Researcher: The target is a GntR family transcriptional regulator from Gammaproteobacteria, possibly just one domain of it: MDIHLNQNDGVPVYLQIINQVKHLVSSKRLVTDQELPAIRVLAEQILVNPNTVARAYRELEIAGWLYKKRGAGTFVSGKASPLSDSERNRIIDEKIKGLLAEARQMDISITSLINRLKELSLKK

The starting design is a minibinder of 68 residues: GPDEYYFESPEDEPFEEMDRLARELFEYYKERTGSPFLVFYFRLDGKWYIPVYDLDADDYLFTKEVEL

The two are predicted to dock like this:
Amino acid sequence: MDIHLNQNDGVPVYLQIINQVKHLVSSKRLVTDQELPAIRVLAEQILVNPNTVARAYRELEIAGWLYKKRGAGTFVSGKASPLSDSERNRIIDEKIKGLLAEARQMDISITSLINRLKELSLKK
Amino acid sequence: GPDEYYFESPEDEPFEEMDRLARELFEYYKERTGSPFLVFYFRLDGKWYIPVYDLDADDYLFTKEVEL
């Protein structure tokens, strides 16, 4: 599981972990019943305090994104639709804003971007 | 694993009553557990939670929900 922490964006580390796990689940990079790393393991991998990872995992469990099996670990939940439409739109809007900024730097028109999106969506 | 027991207040929402409750749980388990563990607290959707987590088992002993 690939978590990337931003040092200077003002977002608490536990919330960065939450948001990236939500993204991985929503994009199907983490699938239902897939096991996440143990709290100690992830904390060592990303060099954070174990309580930071534990908080992130617990908030995700309470919100229905993850579940724990007794004595076995933490897994992706399949029972909930984890993202509201507004949360889903917020995530995709941030990606679109980044794309628009880069396109503007390269003088790529909005019409050209729309045509590229249509073309790429057909290739799958 | 060097440190056997962890207690930490959250940076974003420290709260004196929750510090007291969480520290009481920490001191209780510090004398009773044989493995490293975490005690921490946070607020989510208007509720307070105090998880007590066993690091070796990778599992919670329990999570206390607190209404203030």

How does it sit?

Modeller: All the structures and outcomes here come from computation, not experiment. The binder lays three strands against the target. Its Leu38, Phe40, Phe42 and Leu44 run along the target helix spanning Pro50 to Ile62, while its Tyr60 and Thr63 meet that helix's Arg58. From the binder's loops, Glu8 hydrogen-bonds to the target's Asn49 and Asn51, and Asp12 and Asp56 form salt bridges with the target's Arg55 and Arg40, respectively.

Researcher: Does F42R make the binder less effective at binding the target?

Modeller: Yes, it is predicted to be less effective. The binder's Phe42, on the first strand, rests against the target's Arg55, Arg58, Glu59 and Ile62. With arginine, no reliable binding pose emerges. A flat ring can cover the hydrocarbon parts of those side chains, whereas arginine probably fits less well and brings positive charge close to the target's arginines.

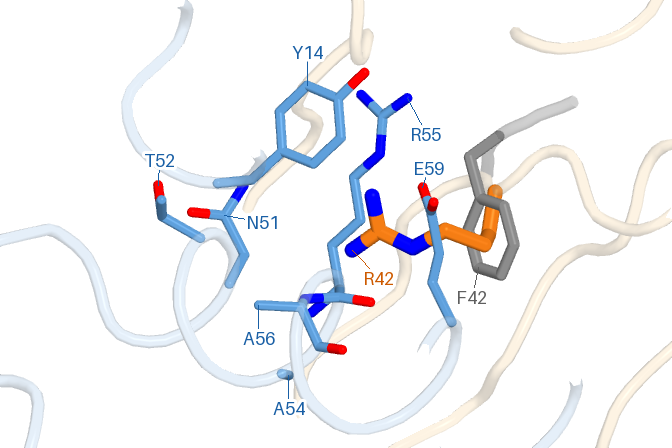
F42R laid onto the earlier pose, with the old side chain gray, the new one orange and target residues, including Arg55 and Glu59, blue. These views use one predicted model apiece and draw its polar contacts as dashes; some don't hold up in repeat predictions, and the text doesn't count them.

Researcher: Tell me if L38F compromises binding.

Modeller: Yes, predicted binding is compromised. The binder's Leu38, also on the first strand, touches the target's Pro50 and Asn51, and the phenylalanine version cannot be placed with confidence. Both side chains are hydrophobic, so the ring's bulk or shape may be the difficulty.

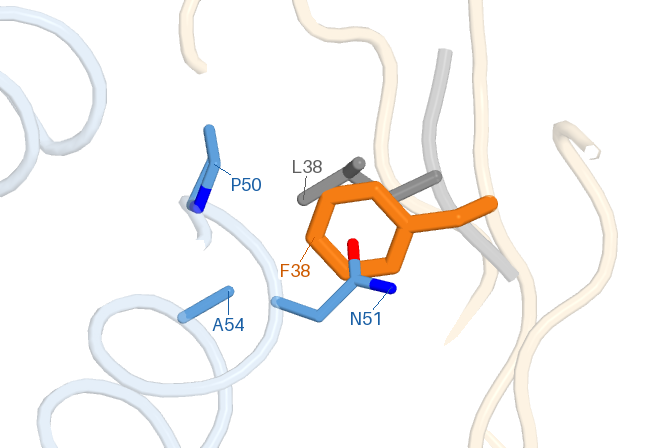
L38F beside the target's Pro50, Asn51 and Ala54.

Researcher: Is D59Q a favourable change for binding?

Modeller: No, it is predicted to be unfavourable. The binder's Asp59, on the third strand, lies against the target's Lys68. Glutamine is longer and lacks the negative charge that complements a lysine. Either difference could matter, but the new pose is too uncertain to say which.

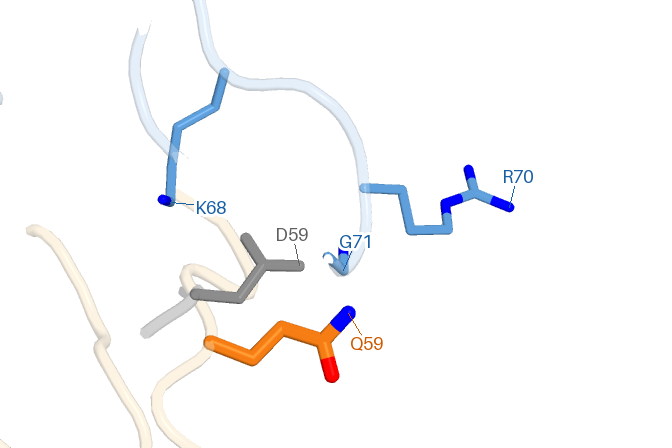
D59Q laid onto the earlier pose, near the target's Lys68, Arg70 and Gly71.

Researcher: After Y60F, how well does the binder bind?

Modeller: Probably less well than before. The binder's Tyr60 packs against the target's Arg58 and Lys68 and hydrogen-bonds to the backbone of the target's Ala54. Phenylalanine keeps the ring but drops the hydroxyl, and no convincing pose remains. That suggests the polar tip helps seat the starting design.

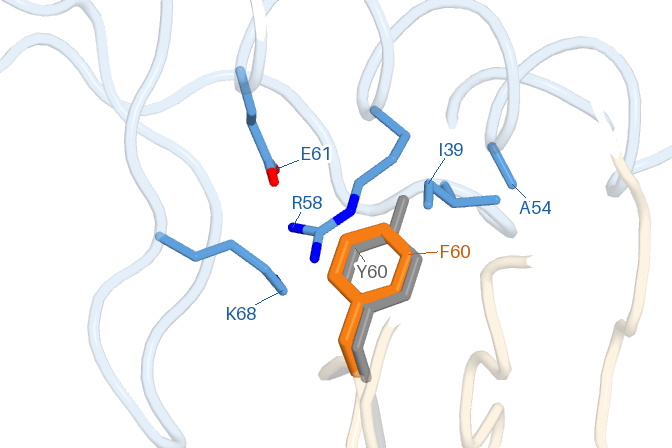
Y60F laid onto the earlier pose, among target residues including Ala54, Arg58 and Lys68.

Researcher: Does D59E make the binder less effective?

Modeller: Yes, according to the prediction. Glutamate preserves the charge that the binder's Asp59 presents to the target's Lys68, yet the placement becomes unreliable. Glutamate and glutamine are both one carbon longer than aspartate, so this position seems to need a short side chain.

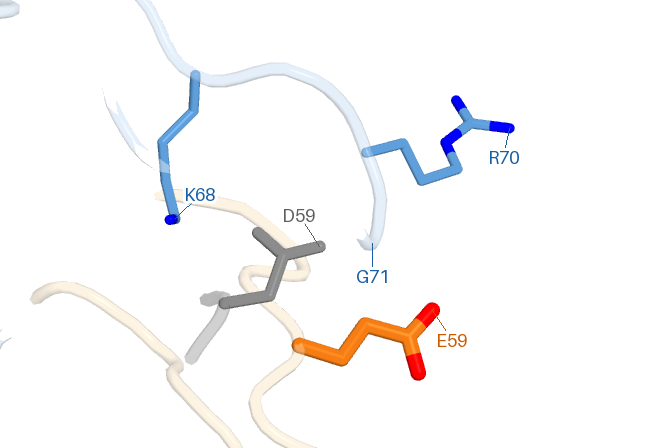
D59E laid onto the earlier pose, near the target's Lys68, Arg70 and Gly71.

Researcher: Tell me whether F42V weakens binding.

Modeller: It does in the model, and there is no dependable pose. Valine is hydrophobic, but probably too short to span the target's Arg55, Arg58, Glu59 and Ile62 as the binder's Phe42 does.

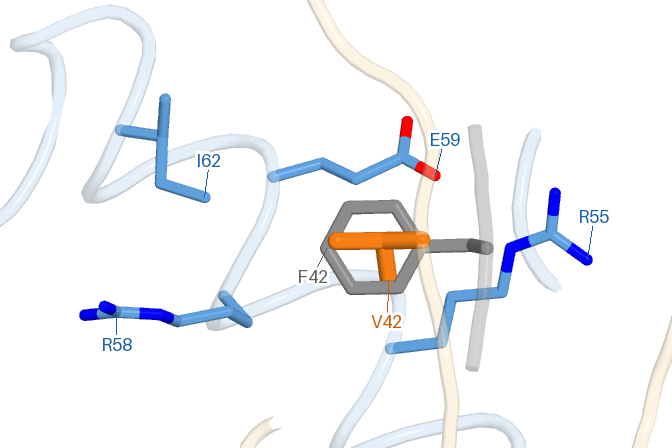
F42V facing the target's Arg55, Arg58, Glu59 and Ile62.

Researcher: Could you say whether F42D is favourable?

Modeller: It is predicted to be unfavourable, with the binder's position left in doubt. Aspartate might seem a match for the target's Arg55 and Arg58, but it gives up the ring's broad surface and faces the target's Glu59 and Ile62 too. Neither charge appears to substitute for that packing.

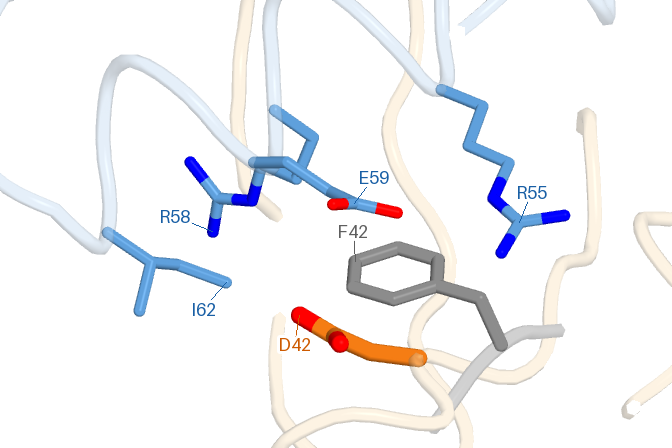
F42D laid onto the earlier pose, facing the target's Arg55, Arg58, Glu59 and Ile62.

Researcher: How well does it bind after Y53S?

Modeller: Probably less well. The binder's Tyr53, on the second strand, leans on the target's Ile39, while the serine version finds no clear seat. Serine has a hydroxyl but no ring, so the likely loss is hydrophobic cover for that isoleucine. The starting design is still the best design so far.

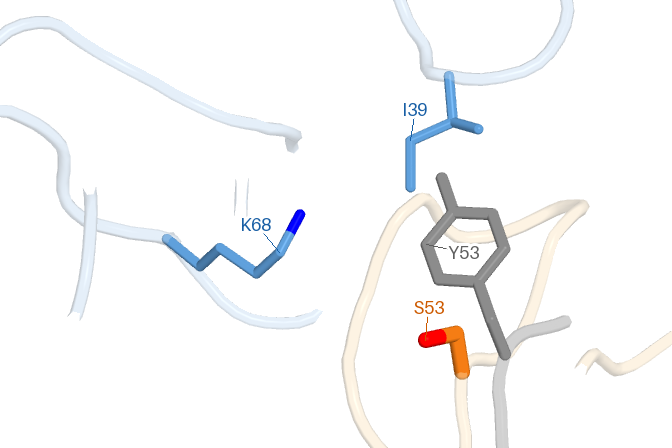
Y53S with the target's Ile39 and Lys68.

Researcher: Does K64E make the binder less effective?

Modeller: No, it is predicted to be more effective. Neither lysine nor glutamate at this third-strand position keeps a steady contact with the target. Elsewhere, the binder's Pro51 comes to rest on the target's Arg58, while hydrogen bonds disappear between the binder's Tyr60 and the target's Ala54 backbone, and between the binder's Thr63 and the target's Arg58. Those bonds are apparently dispensable here. The contacts don't clearly explain the gain, though a more negative binder may suit this arginine-rich surface. K64E is carried forward into the best design so far.

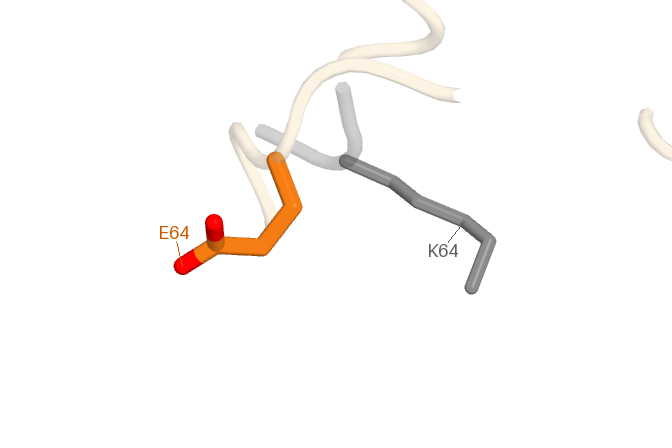
K64E, with no target residue close enough to be drawn.

Researcher: Tell me if adding L38E compromises binding.

Modeller: Yes, severely, in the prediction. The binder's Leu38 packs against the target's Pro50 and Asn51, and with glutamate no trustworthy pose is found. A carboxylate is costly to shield from water and has no opposite charge on either residue. Taken with L38F, this suggests a spot for a medium-sized aliphatic side chain.

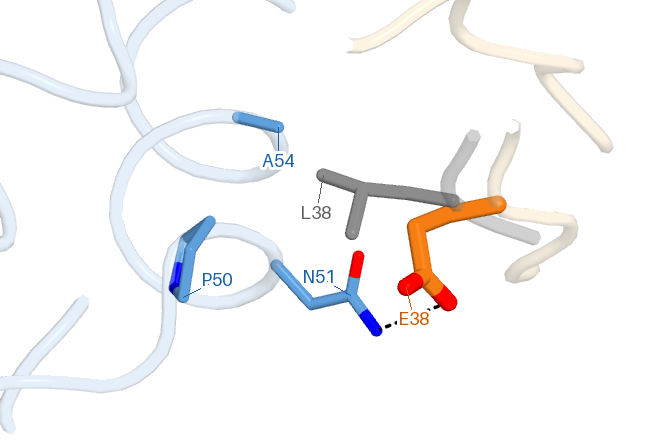
L38E beside the target's Pro50, Asn51 and Ala54.

Researcher: Is R43Q a favourable change?

Modeller: No, it is predicted to be strongly unfavourable, leaving the pose unresolved. The binder's Arg43 only grazes the target's Arg55, so direct contacts don't account for this. The arginine may support the binder's own structure, but that is conjecture.

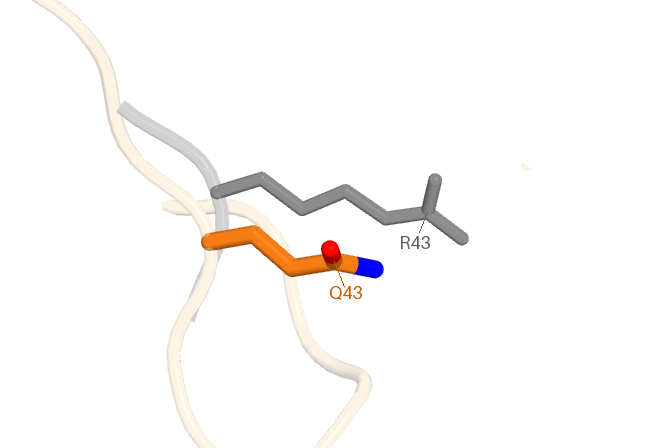
R43Q, with no target residue near enough to show.

Researcher: After F42L, how well does it bind?

Modeller: Probably far less well than the best design so far. Leucine is the closest in character of the replacements for the binder's Phe42, yet it too yields no credible placement. Covering the target's Arg55, Arg58, Glu59 and Ile62 seems to take a broad aromatic face, beyond simple hydrophobicity.

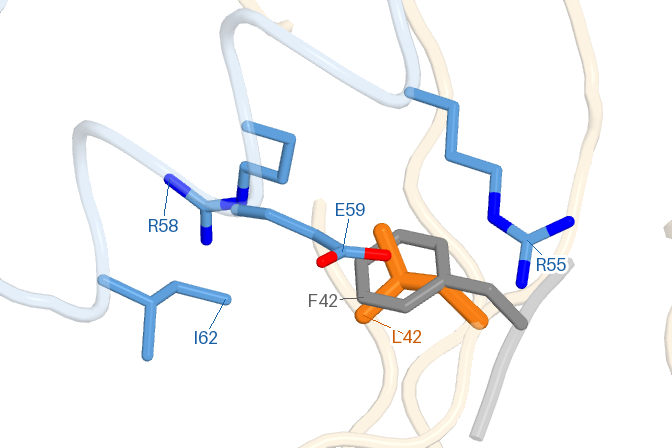
F42L facing the target's Arg55, Arg58, Glu59 and Ile62.

Researcher: Does V39S make the binder less effective?

Modeller: No, it is predicted to be about equally effective. Valine and serine at the binder's position 39 both merely brush the target's Asn51, so this side chain probably contributes little to the interface. The contact between the binder's Pro51 and the target's Arg58 lapses without evident cost. Valine stays.

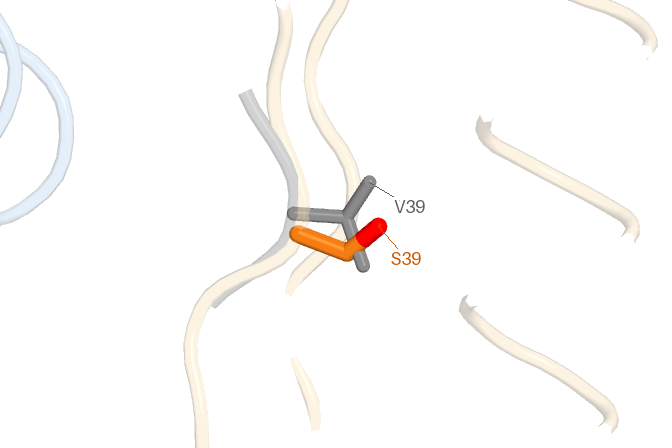
V39S, with no target residue close enough to appear.

Researcher: Tell me whether Y53F compromises binding.

Modeller: No, predicted binding is intact, at about the same level. Phenylalanine sits on the target's Ile39 as the binder's Tyr53 does, and the binder's Asp58 gains a hydrogen bond to that isoleucine's backbone. Set beside Y53S, this points to the ring as the useful part. With no clear gain, tyrosine stays.

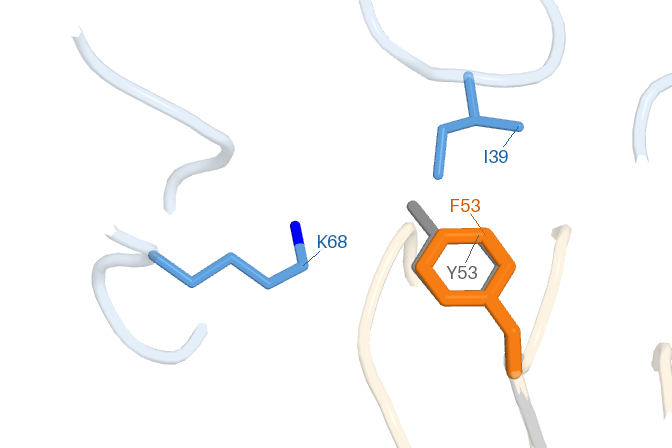
Y53F with the target's Ile39 and Lys68.

Researcher: Would P51D be a favourable change?

Modeller: Yes, it is predicted to be favourable. The binder's Pro51, on the second strand, only packs against the target's Arg58. Aspartate keeps that contact and adds a salt bridge to the same arginine, the likeliest source of the gain. Unlike F42D, this introduces an acid without sacrificing an aromatic ring. P51D joins K64E in the best design so far.

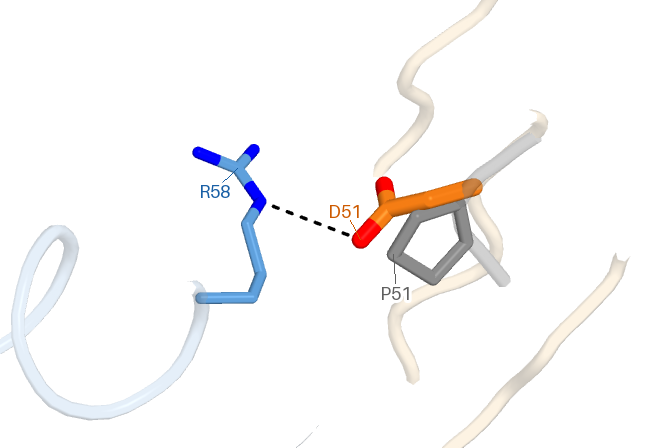
P51D next to the target's Arg58.

Researcher: How well does it bind once F40N is added?

Modeller: Probably better than before. In the best design so far, the binder's Phe40 lies against the target's Ala54, Arg55 and Arg58. Asparagine instead packs against the target's Asn51 and hydrogen-bonds to both its side chain and its backbone. Nearby, the binder's Val39 gains a backbone hydrogen bond to that same Asn51, and the binder's Leu38 reaches the target's Ala54. A small amide, able to donate and accept hydrogen bonds, seems to let the strand settle more snugly against the helix. F40N is carried forward.

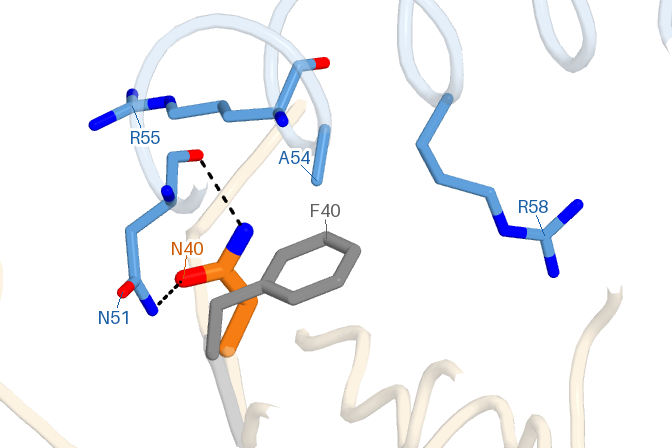
F40N among the target's Asn51, Ala54, Arg55 and Arg58.

Researcher: Does E17I make the binder less effective?

Modeller: Yes, far less effective, by the prediction. Position 17 is in the binder's first helix, and neither side chain has a lasting contact with the target. Yet the binder's Glu8 loses its hydrogen bond to the target's Asn49, and the binder's Asp12 loses its hydrogen bond to the target's Tyr14 and salt bridge to the target's Arg55. New contacts, from the binder's Tyr53 to the target's Lys68 and the binder's Thr63 to the target's Arg58, don't compensate. The change may disturb the loop preceding the binder's helix.

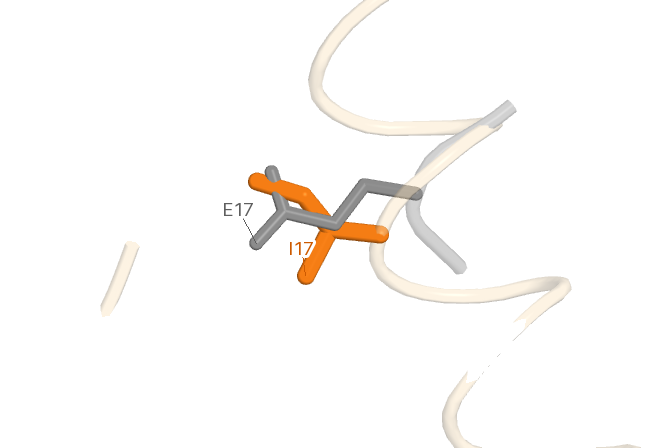
E17I, with no target residue close enough to be drawn.

Researcher: Tell me if N40W compromises binding.

Modeller: Yes, predicted binding is badly compromised. Tryptophan packs against the target's Ala54 and Arg55 but gives up the hydrogen bonds from the binder's Asn40 to the target's Asn51. The binder's Val39 also loses its backbone bond to that residue, its Leu38 leaves the target's Ala54, and its Asp58 loses a salt bridge to the target's Lys68. Like phenylalanine, this large ring probably keeps the strand from settling in.

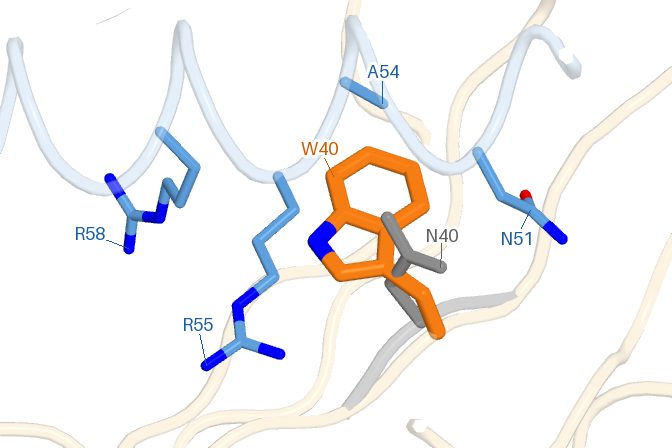
N40W among the target's Asn51, Ala54, Arg55 and Arg58.

Researcher: Is E8D a favourable change?

Modeller: It is predicted to be neutral. The binder's Glu8 hydrogen-bonds to the target's Asn49, whereas the shorter aspartate only skims the target's Asn51. That bond alone seems to be worth little, which suggests it isn't the main loss in E17I. Glutamate stays.

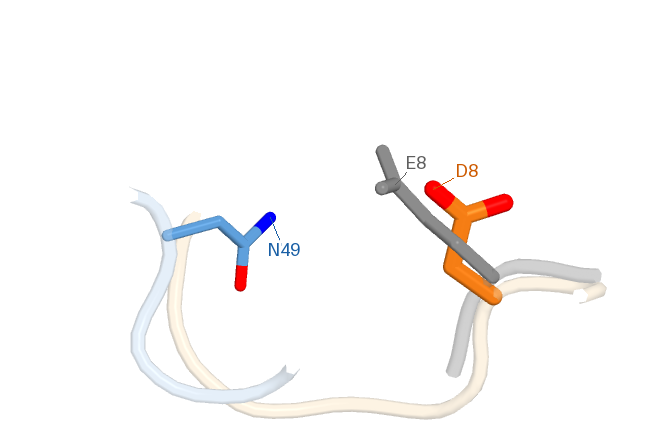
E8D near the target's Asn49.

Researcher: Which design is best overall?

Modeller: The one combining K64E, P51D and F40N. It is predicted to bind far better than the starting design, and its interface is modelled with confidence.

Its sequence is: GPDEYYFESPEDEPFEEMDRLARELFEYYKERTGSPFLVNYFRLDGKWYIDVYDLDADDYLFTEEVEL

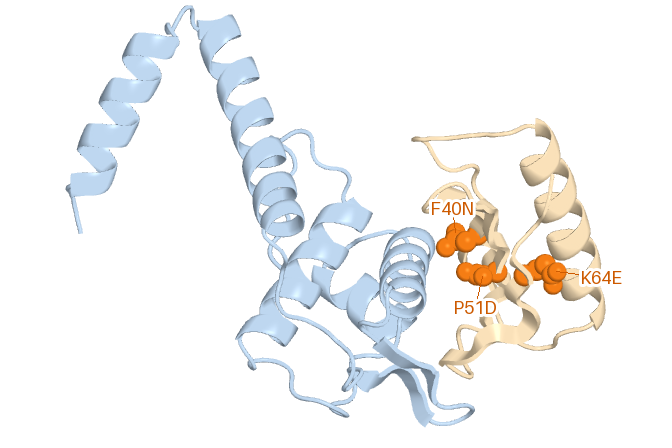
The whole final complex, with the target pale blue, the binder pale orange and the side chains that differ from the start as orange spheres.

Researcher: What does this target want from a binder?

Modeller: The predictions favour a strand fitted closely along the target's helix, with leucine at binder position 38 against the target's Pro50, Asn51 and Ala54, a small amide at binder position 40 bonding to the target's Asn51, and phenylalanine at binder position 42 across the target's Arg55, Arg58, Glu59 and Ile62. They also favour an aromatic ring at binder position 53 over the target's Ile39, and tyrosine at binder position 60 against the target's Arg58 and Lys68.

Around that core, they favour well-placed short acids: the binder's Asp51 pairs with the target's Arg58, and the binder's Asp59 with the target's Arg70 in the final model. Glutamate is preferred to lysine at binder position 64, despite making no steady contact.

On the binder, the predictions argue against a ring or an acid at 38, large rings at 40, removing the ring at 42 or 53, lengthening 59 and dropping the hydroxyl at 60. They also favour leaving the binder's Glu17 and Arg43 alone, since a residue with little or no target contact can still matter greatly.